A binder at this site on a bacterial cupin domain-containing protein faced a mixed chemical problem: exposed tryptophan and valine side chains lie among lysines and an arginine, whose long, greasy stems end in positive charges.

Target sequence: MKTTFAALALSLAASAVLAPNMNDVSAGEVTFMPGAHSAWHTHPVGQYLVVTAGTGWYQEEGHVKQVMRTGDVVFAPAGVNHWHGAMKSTSVTHYAIQAVQDGSAVTWGELVSDEDFGR

Starting nanobody: EVQLVESGGGLVQAGESLRLSCAASGSDASIDMMGWYRQPPGKQREGVAAIFDDGNPSYAESVKGRFAISKANAKNTVYLQMNSLRPEDTAVYYCKVYVEDRDYWGQGTQVTVSS

Predicted complex (target, then binder):
Amino acid sequence: MKTTFAALALSLAASAVLAPNMNDVSAGEVTFMPGAHSAWHTHPVGQYLVVTAGTGWYQEEGHVKQVMRTGDVVFAPAGVNHWHGAMKSTSVTHYAIQAVQDGSAVTWGELVSDEDFGR
Amino acid sequence: EVQLVESGGGLVQAGESLRLSCAASGSDASIDMMGWYRQPPGKQREGVAAIFDDGNPSYAESVKGRFAISKANAKNTVYLQMNSLRPEDTAVYYCKVYVEDRDYWGQGTQVTVSS
């Protein structure tokens, strides 16, 4: 199978198909400006965050908020509700890499509260 | 290098309180995060509470409403007030400080809650 010229994906979803068995992957590079962050969400197969610049936050539901920094690889397990983004005063750039299952790479939940992000 | 001095552990009965403290020294840089982790007998270390440079706290769900983290910036000291203690809070409690892109860990202090 020739996938395509197979460059690695950008900040939008990417897809590949069938054959002996590559799964579709959605991958992109995201920069969060200071104070910016995702909503709570889950991934059917999990998500890797590969931090390439800056420093940000990552939090799984029910757990303490963690710092993620340049050089870190963070894995959000399948089905675990989480969010990630910048700190209040710093930006963060990371790749977000997740597999697509049944046409879906993500299920979006609620916005992160001021209490969880920290006004 | 950064040095951490922990205190406040001990043996208490269920329902009682303890206060842990951890003083950090050895760095002029702003500390980005100070926190408490614990390792219960036979289990992996888990996060308990953290406080960030802006004063914002974050808690594990199991301790919300019972534990309170705070800091004294002038002393680079973090505190954990542990109220309504339960036997399942028994663990070695470790202080952690994140500063200058590195984590530093304390030696740990034992907290034992008897029923």

All structures and outcomes here came from a structural model and remain plausible but untested predictions. Numbering runs sequentially along each chain, not by an antibody scheme.

Initially, the binder's CDR2 lay against target Trp57, Lys65, Lys88 and Gly118, and CDR3 met Val67 and Arg69. Framework Glu61 formed a backbone hydrogen bond with target Gly62.

The first design, F52D/D101E/D103E, lowered predicted affinity. In the binder, Phe52 had rested on target Trp57 and Lys65, while both aspartates had engaged Arg69. The variant could not be placed reliably, so the lost ring and the lengthened acids were all suspects.

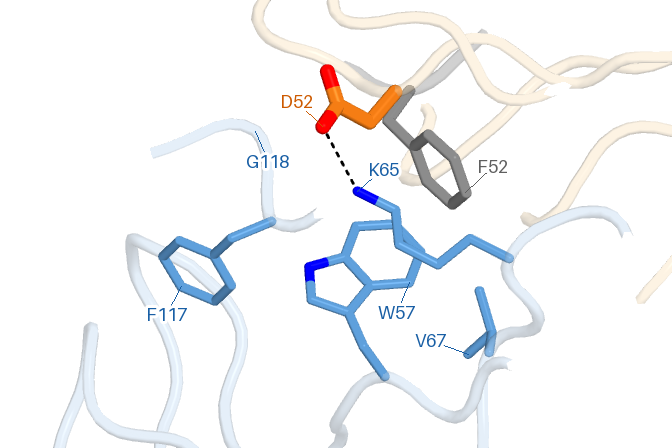
F52D near target Trp57 and Lys65, with the old side chain gray, the new one orange and target residues blue. In every panel, a dashed line is a polar contact in that particular model; a bond that most other predictions lack is treated as absent in the text.

With S58L/Y59F/D103G, computed binding also went down from the start. Leucine lacks the hydroxyl of binder Ser58, which had hydrogen-bonded to the backbone of target Lys65, and glycine could not keep Asp103's salt bridge to target Arg69. Either loss may have mattered, though no dependable pose emerged.

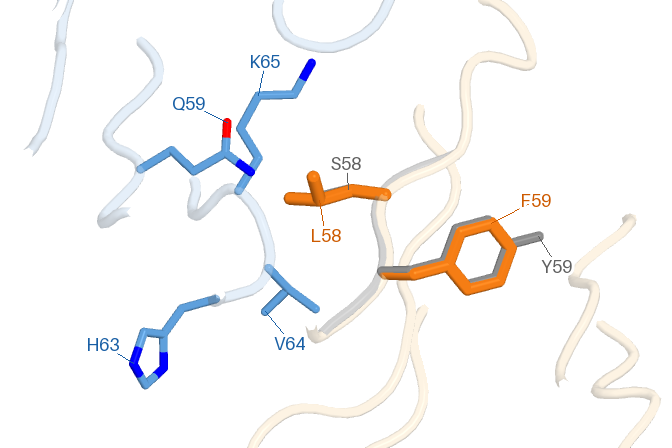
S58L/Y59F laid onto the earlier pose, beside target His63, Val64 and Lys65.

Predicted affinity fell for S58L/Y59R/Y98F. Binder Tyr59 had only grazed target His63 and Val64, whereas Tyr98 had lain against Val67 and Arg69. The new arrangement was uncertain, and although leucine at 58 had appeared in another setback, its effect was not isolated.

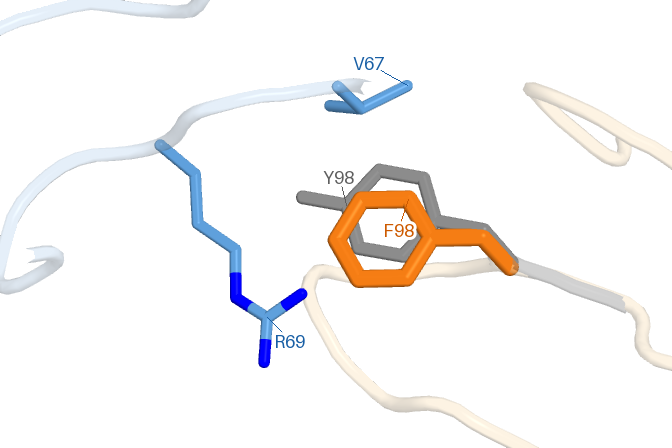
Y98F superimposed on the earlier pose, with target Val67 and Arg69.

The single replacement D54Y sent computed binding down. Binder Asp54 had leaned on Lys88, in a target loop, and paired with its charge. Tyrosine's position was unresolved, but a bulky aromatic ring may have suited this polar spot poorly.

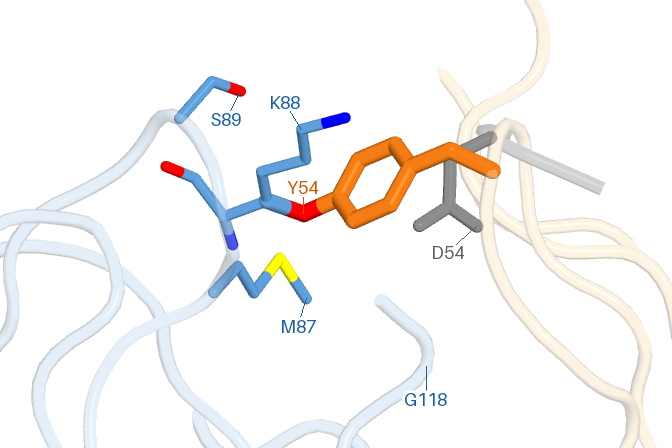
D54Y beside target Met87, Lys88 and Ser89.

N56E/Y98F/D101G reduced predicted affinity. Binder Asn56 had sat against target Gly118, and Asp101 had used its backbone to hydrogen-bond to target Arg69. Glycine keeps that backbone but might have loosened CDR3, a guess that no trustworthy pose was available to check.

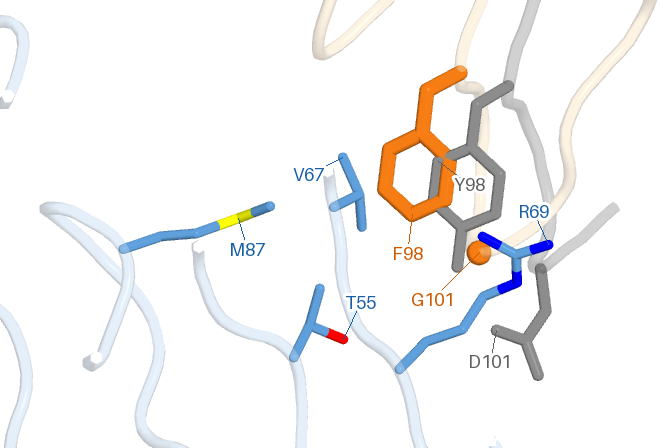
Y98F/D101G near target Thr55, Val67 and Arg69.

For D54T/Y98R/D101Y, computed binding went down. The design removed the acid facing target Lys88 and put an arginine where the binder's ring had met Val67 and Arg69. Repulsion from Arg69 was plausible, although the new contacts could not be established.

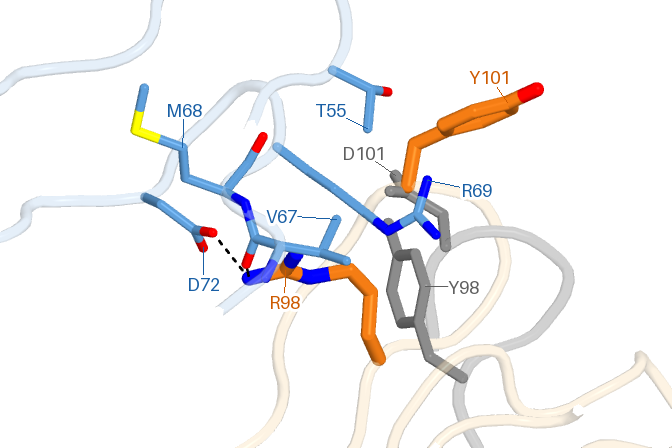
Y98R/D101Y with target Val67, Arg69 and Asp72.

S58M/Y98Q/D101Q brought a fall in predicted affinity. It exchanged the small hydrogen-bonding residue beside target Lys65 for a long nonpolar one, and the ring on Val67 for a flexible amide. Both looked like chemical mismatches, but the model settled on no clear complex.

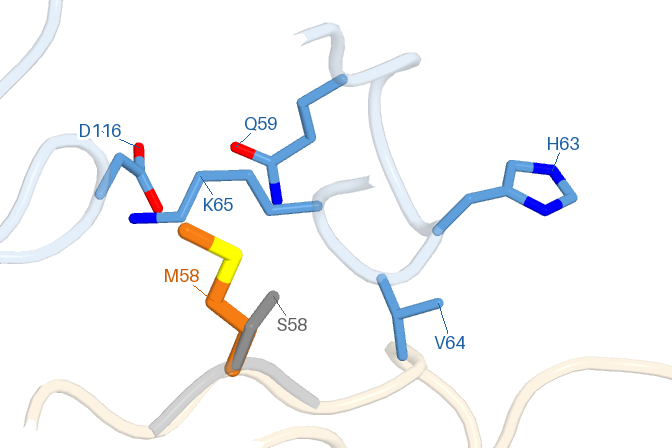
S58M laid onto the earlier pose, near target Gln59, Val64 and Lys65.

When D103N was tried alone, computed binding went down. Asparagine is nearly the shape of aspartate but cannot form its salt bridge with target Arg69. Even without a reliable pose, this suggested that the charge at this CDR3 position was useful.

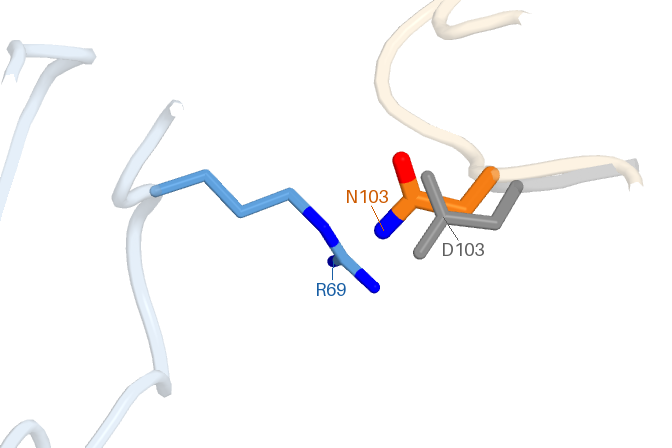
D103N beside target Arg69.

Predicted affinity dropped with S58A/Y59P/D103E. Alanine removed the hydroxyl near target Lys65, proline constrained the neighbouring binder backbone, and glutamate lengthened the acid facing target Arg69. The binding geometry was unclear, and any of these could have been responsible.

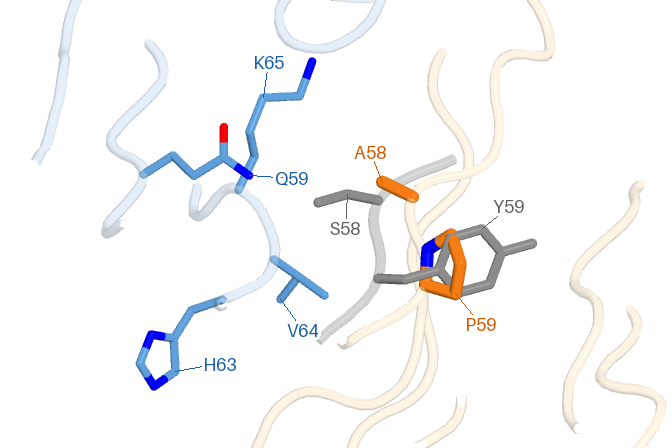
S58A/Y59P near target His63, Val64 and Lys65.

S58R/D101P/D103R likewise took computed binding down. Arginines replaced the binder's partners for target Lys65 and Arg69, presumably bringing like charges together, while proline may have disturbed the backbone bond to Arg69. No convincing placement was found.

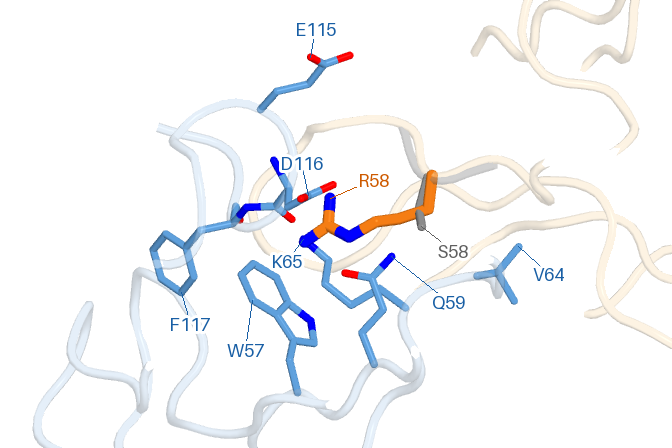
S58R superimposed on the earlier pose, among target Trp57, Lys65 and Asp116.

F52D/D54S/D101S left predicted affinity about level. Binder Asp52 traded the ring's packing for a salt bridge to target Lys65, and Ser54 hydrogen-bonded to target Lys88 and the Gly118 backbone, while Ser101 held no steady contact. Binder Met33 now lay against target Trp57 and Lys65, and Ser58 against target Val64. These gains apparently offset the losses, and the starting nanobody remained the running best.

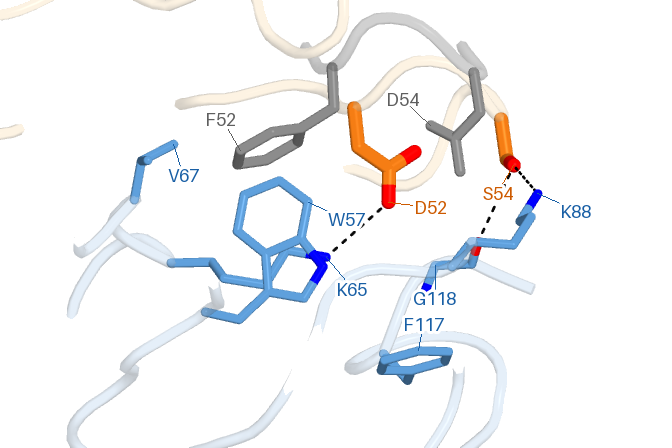
F52D/D54S with target Trp57, Lys65, Lys88 and Gly118.

With G55D/Y59M/Y98F, computed binding went up sharply, making this design the running best. Binder Phe98 kept target Val67 and Arg69 and also reached Thr55, to which binder Asp101 gained a hydrogen bond. In CDR2, Asp55 had no lasting contact and Met59 merely brushed target Val64. Shedding the hydroxyl may have let the ring sit more snugly on the target's strands. Yet Y98F had also appeared in two losing designs, so the credit belonged to the combination.

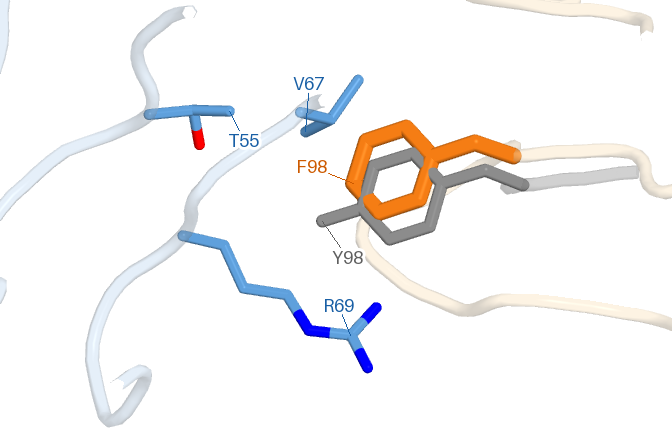
Y98F against target Thr55, Val67 and Arg69.

On that new background, D101I made predicted affinity fall steeply. Binder Asp101 had hydrogen-bonded to target Thr55 and, through its backbone, to Arg69. Isoleucine, which gave no reliable pose, has a branched, nonpolar side chain that probably cost the newly gained Thr55 bond.

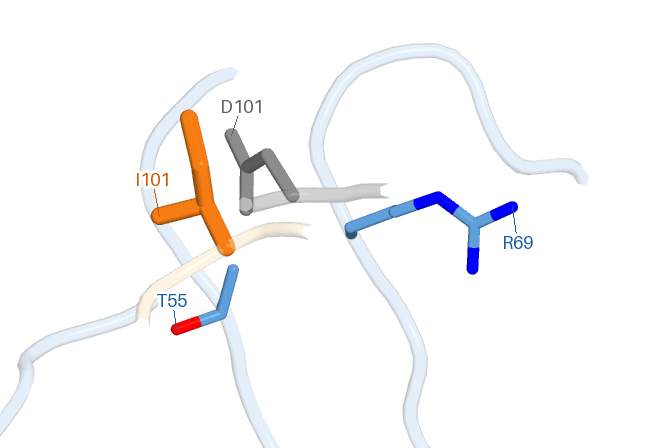
D101I near target Thr55 and Arg69.

F52Y/F98Y/D103E drove computed binding far below the running best. It added hydroxyls to the rings lying on target Trp57 and Val67, and lengthened binder Asp103, by then only in glancing contact with target Arg69. Burying those hydroxyls may have been costly, but the pose was uncertain and the effects inseparable.

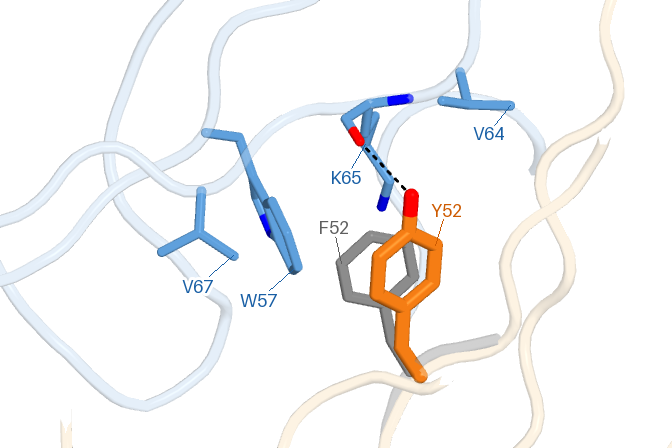
F52Y beside target Trp57, Lys65 and Val67.

Predicted affinity also fell heavily with F52L/D54Y/R102K. Binder Arg102 had scarcely reached target Arg69, so the likelier causes were the loss of the flat ring on Trp57 and the tyrosine near Lys88, already unfavorable alone. The new contacts remained undefined.

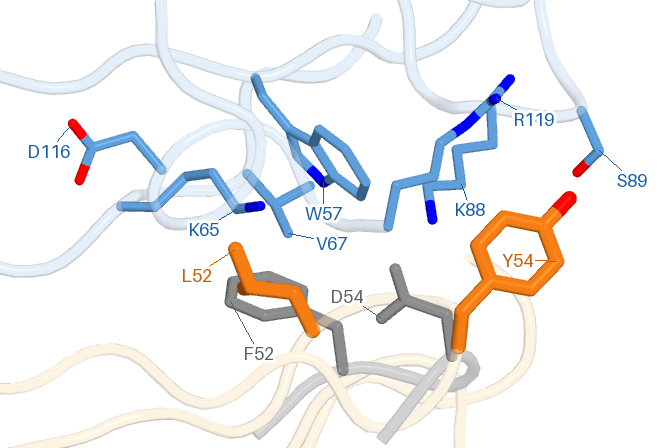
F52L/D54Y laid onto the earlier pose, with target Trp57, Lys65 and Lys88.

D54E raised computed binding and was carried forward. Binder Glu54 gave up the aspartate's packing and salt bridge with target Lys88 and found no steady partner, while binder Asn56 gained a hydrogen bond to the backbone of target Phe117. In the resulting complex, binder Asp53 paired with Lys88. Glutamate's own contacts did not explain the gain, which may have come from a small adjustment of CDR2.

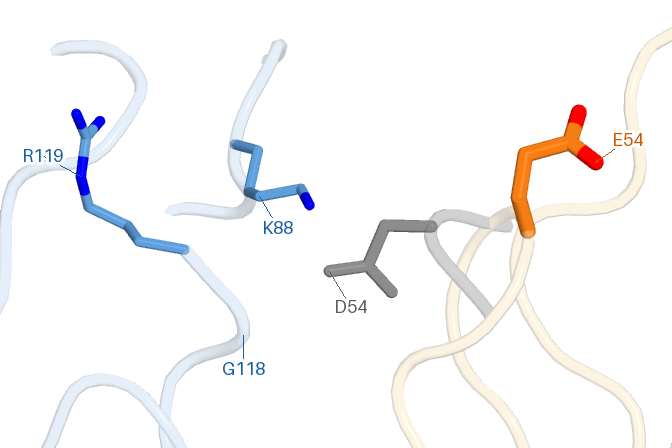
D54E near target Lys88, Gly118 and Arg119.

The best design overall was therefore D54E/G55D/Y59M/Y98F. Its predicted affinity was far above that of the start, although the modelled interface carried only moderate confidence.

Final nanobody: EVQLVESGGGLVQAGESLRLSCAASGSDASIDMMGWYRQPPGKQREGVAAIFDEDNPSMAESVKGRFAISKANAKNTVYLQMNSLRPEDTAVYYCKVFVEDRDYWGQGTQVTVSS

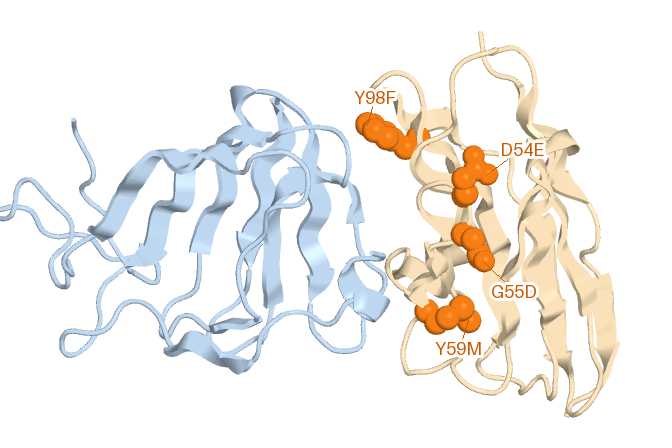
The whole final complex, with the target pale blue, the binder pale orange and side chains that differ from the start as orange spheres.

The predictions favored two aromatic contacts surrounded by polar ones: binder Phe52 on target Trp57 and Lys65, and binder Phe98 on target Thr55, Val67 and Arg69. Aspartate at 52 was tolerated in one combination, and Phe98 brought a gain only together with Asp55 and Met59. CDR3 did best with short acids, Asp101 bonding to target Thr55 and Asp103 pairing with target Arg69. Binder Asn56, Ser58 and Glu61 supplied hydrogen bonds to the target's backbone, and glutamate was preferred at 54, with neighbouring Asp53 meeting target Lys88.

The clearest things to avoid, each tested alone, were tyrosine at binder position 54, isoleucine at 101 and a neutral amide at 103. Designs that replaced Ser58 or introduced arginine near the target's positive residues also lost predicted affinity, though always in company with other replacements.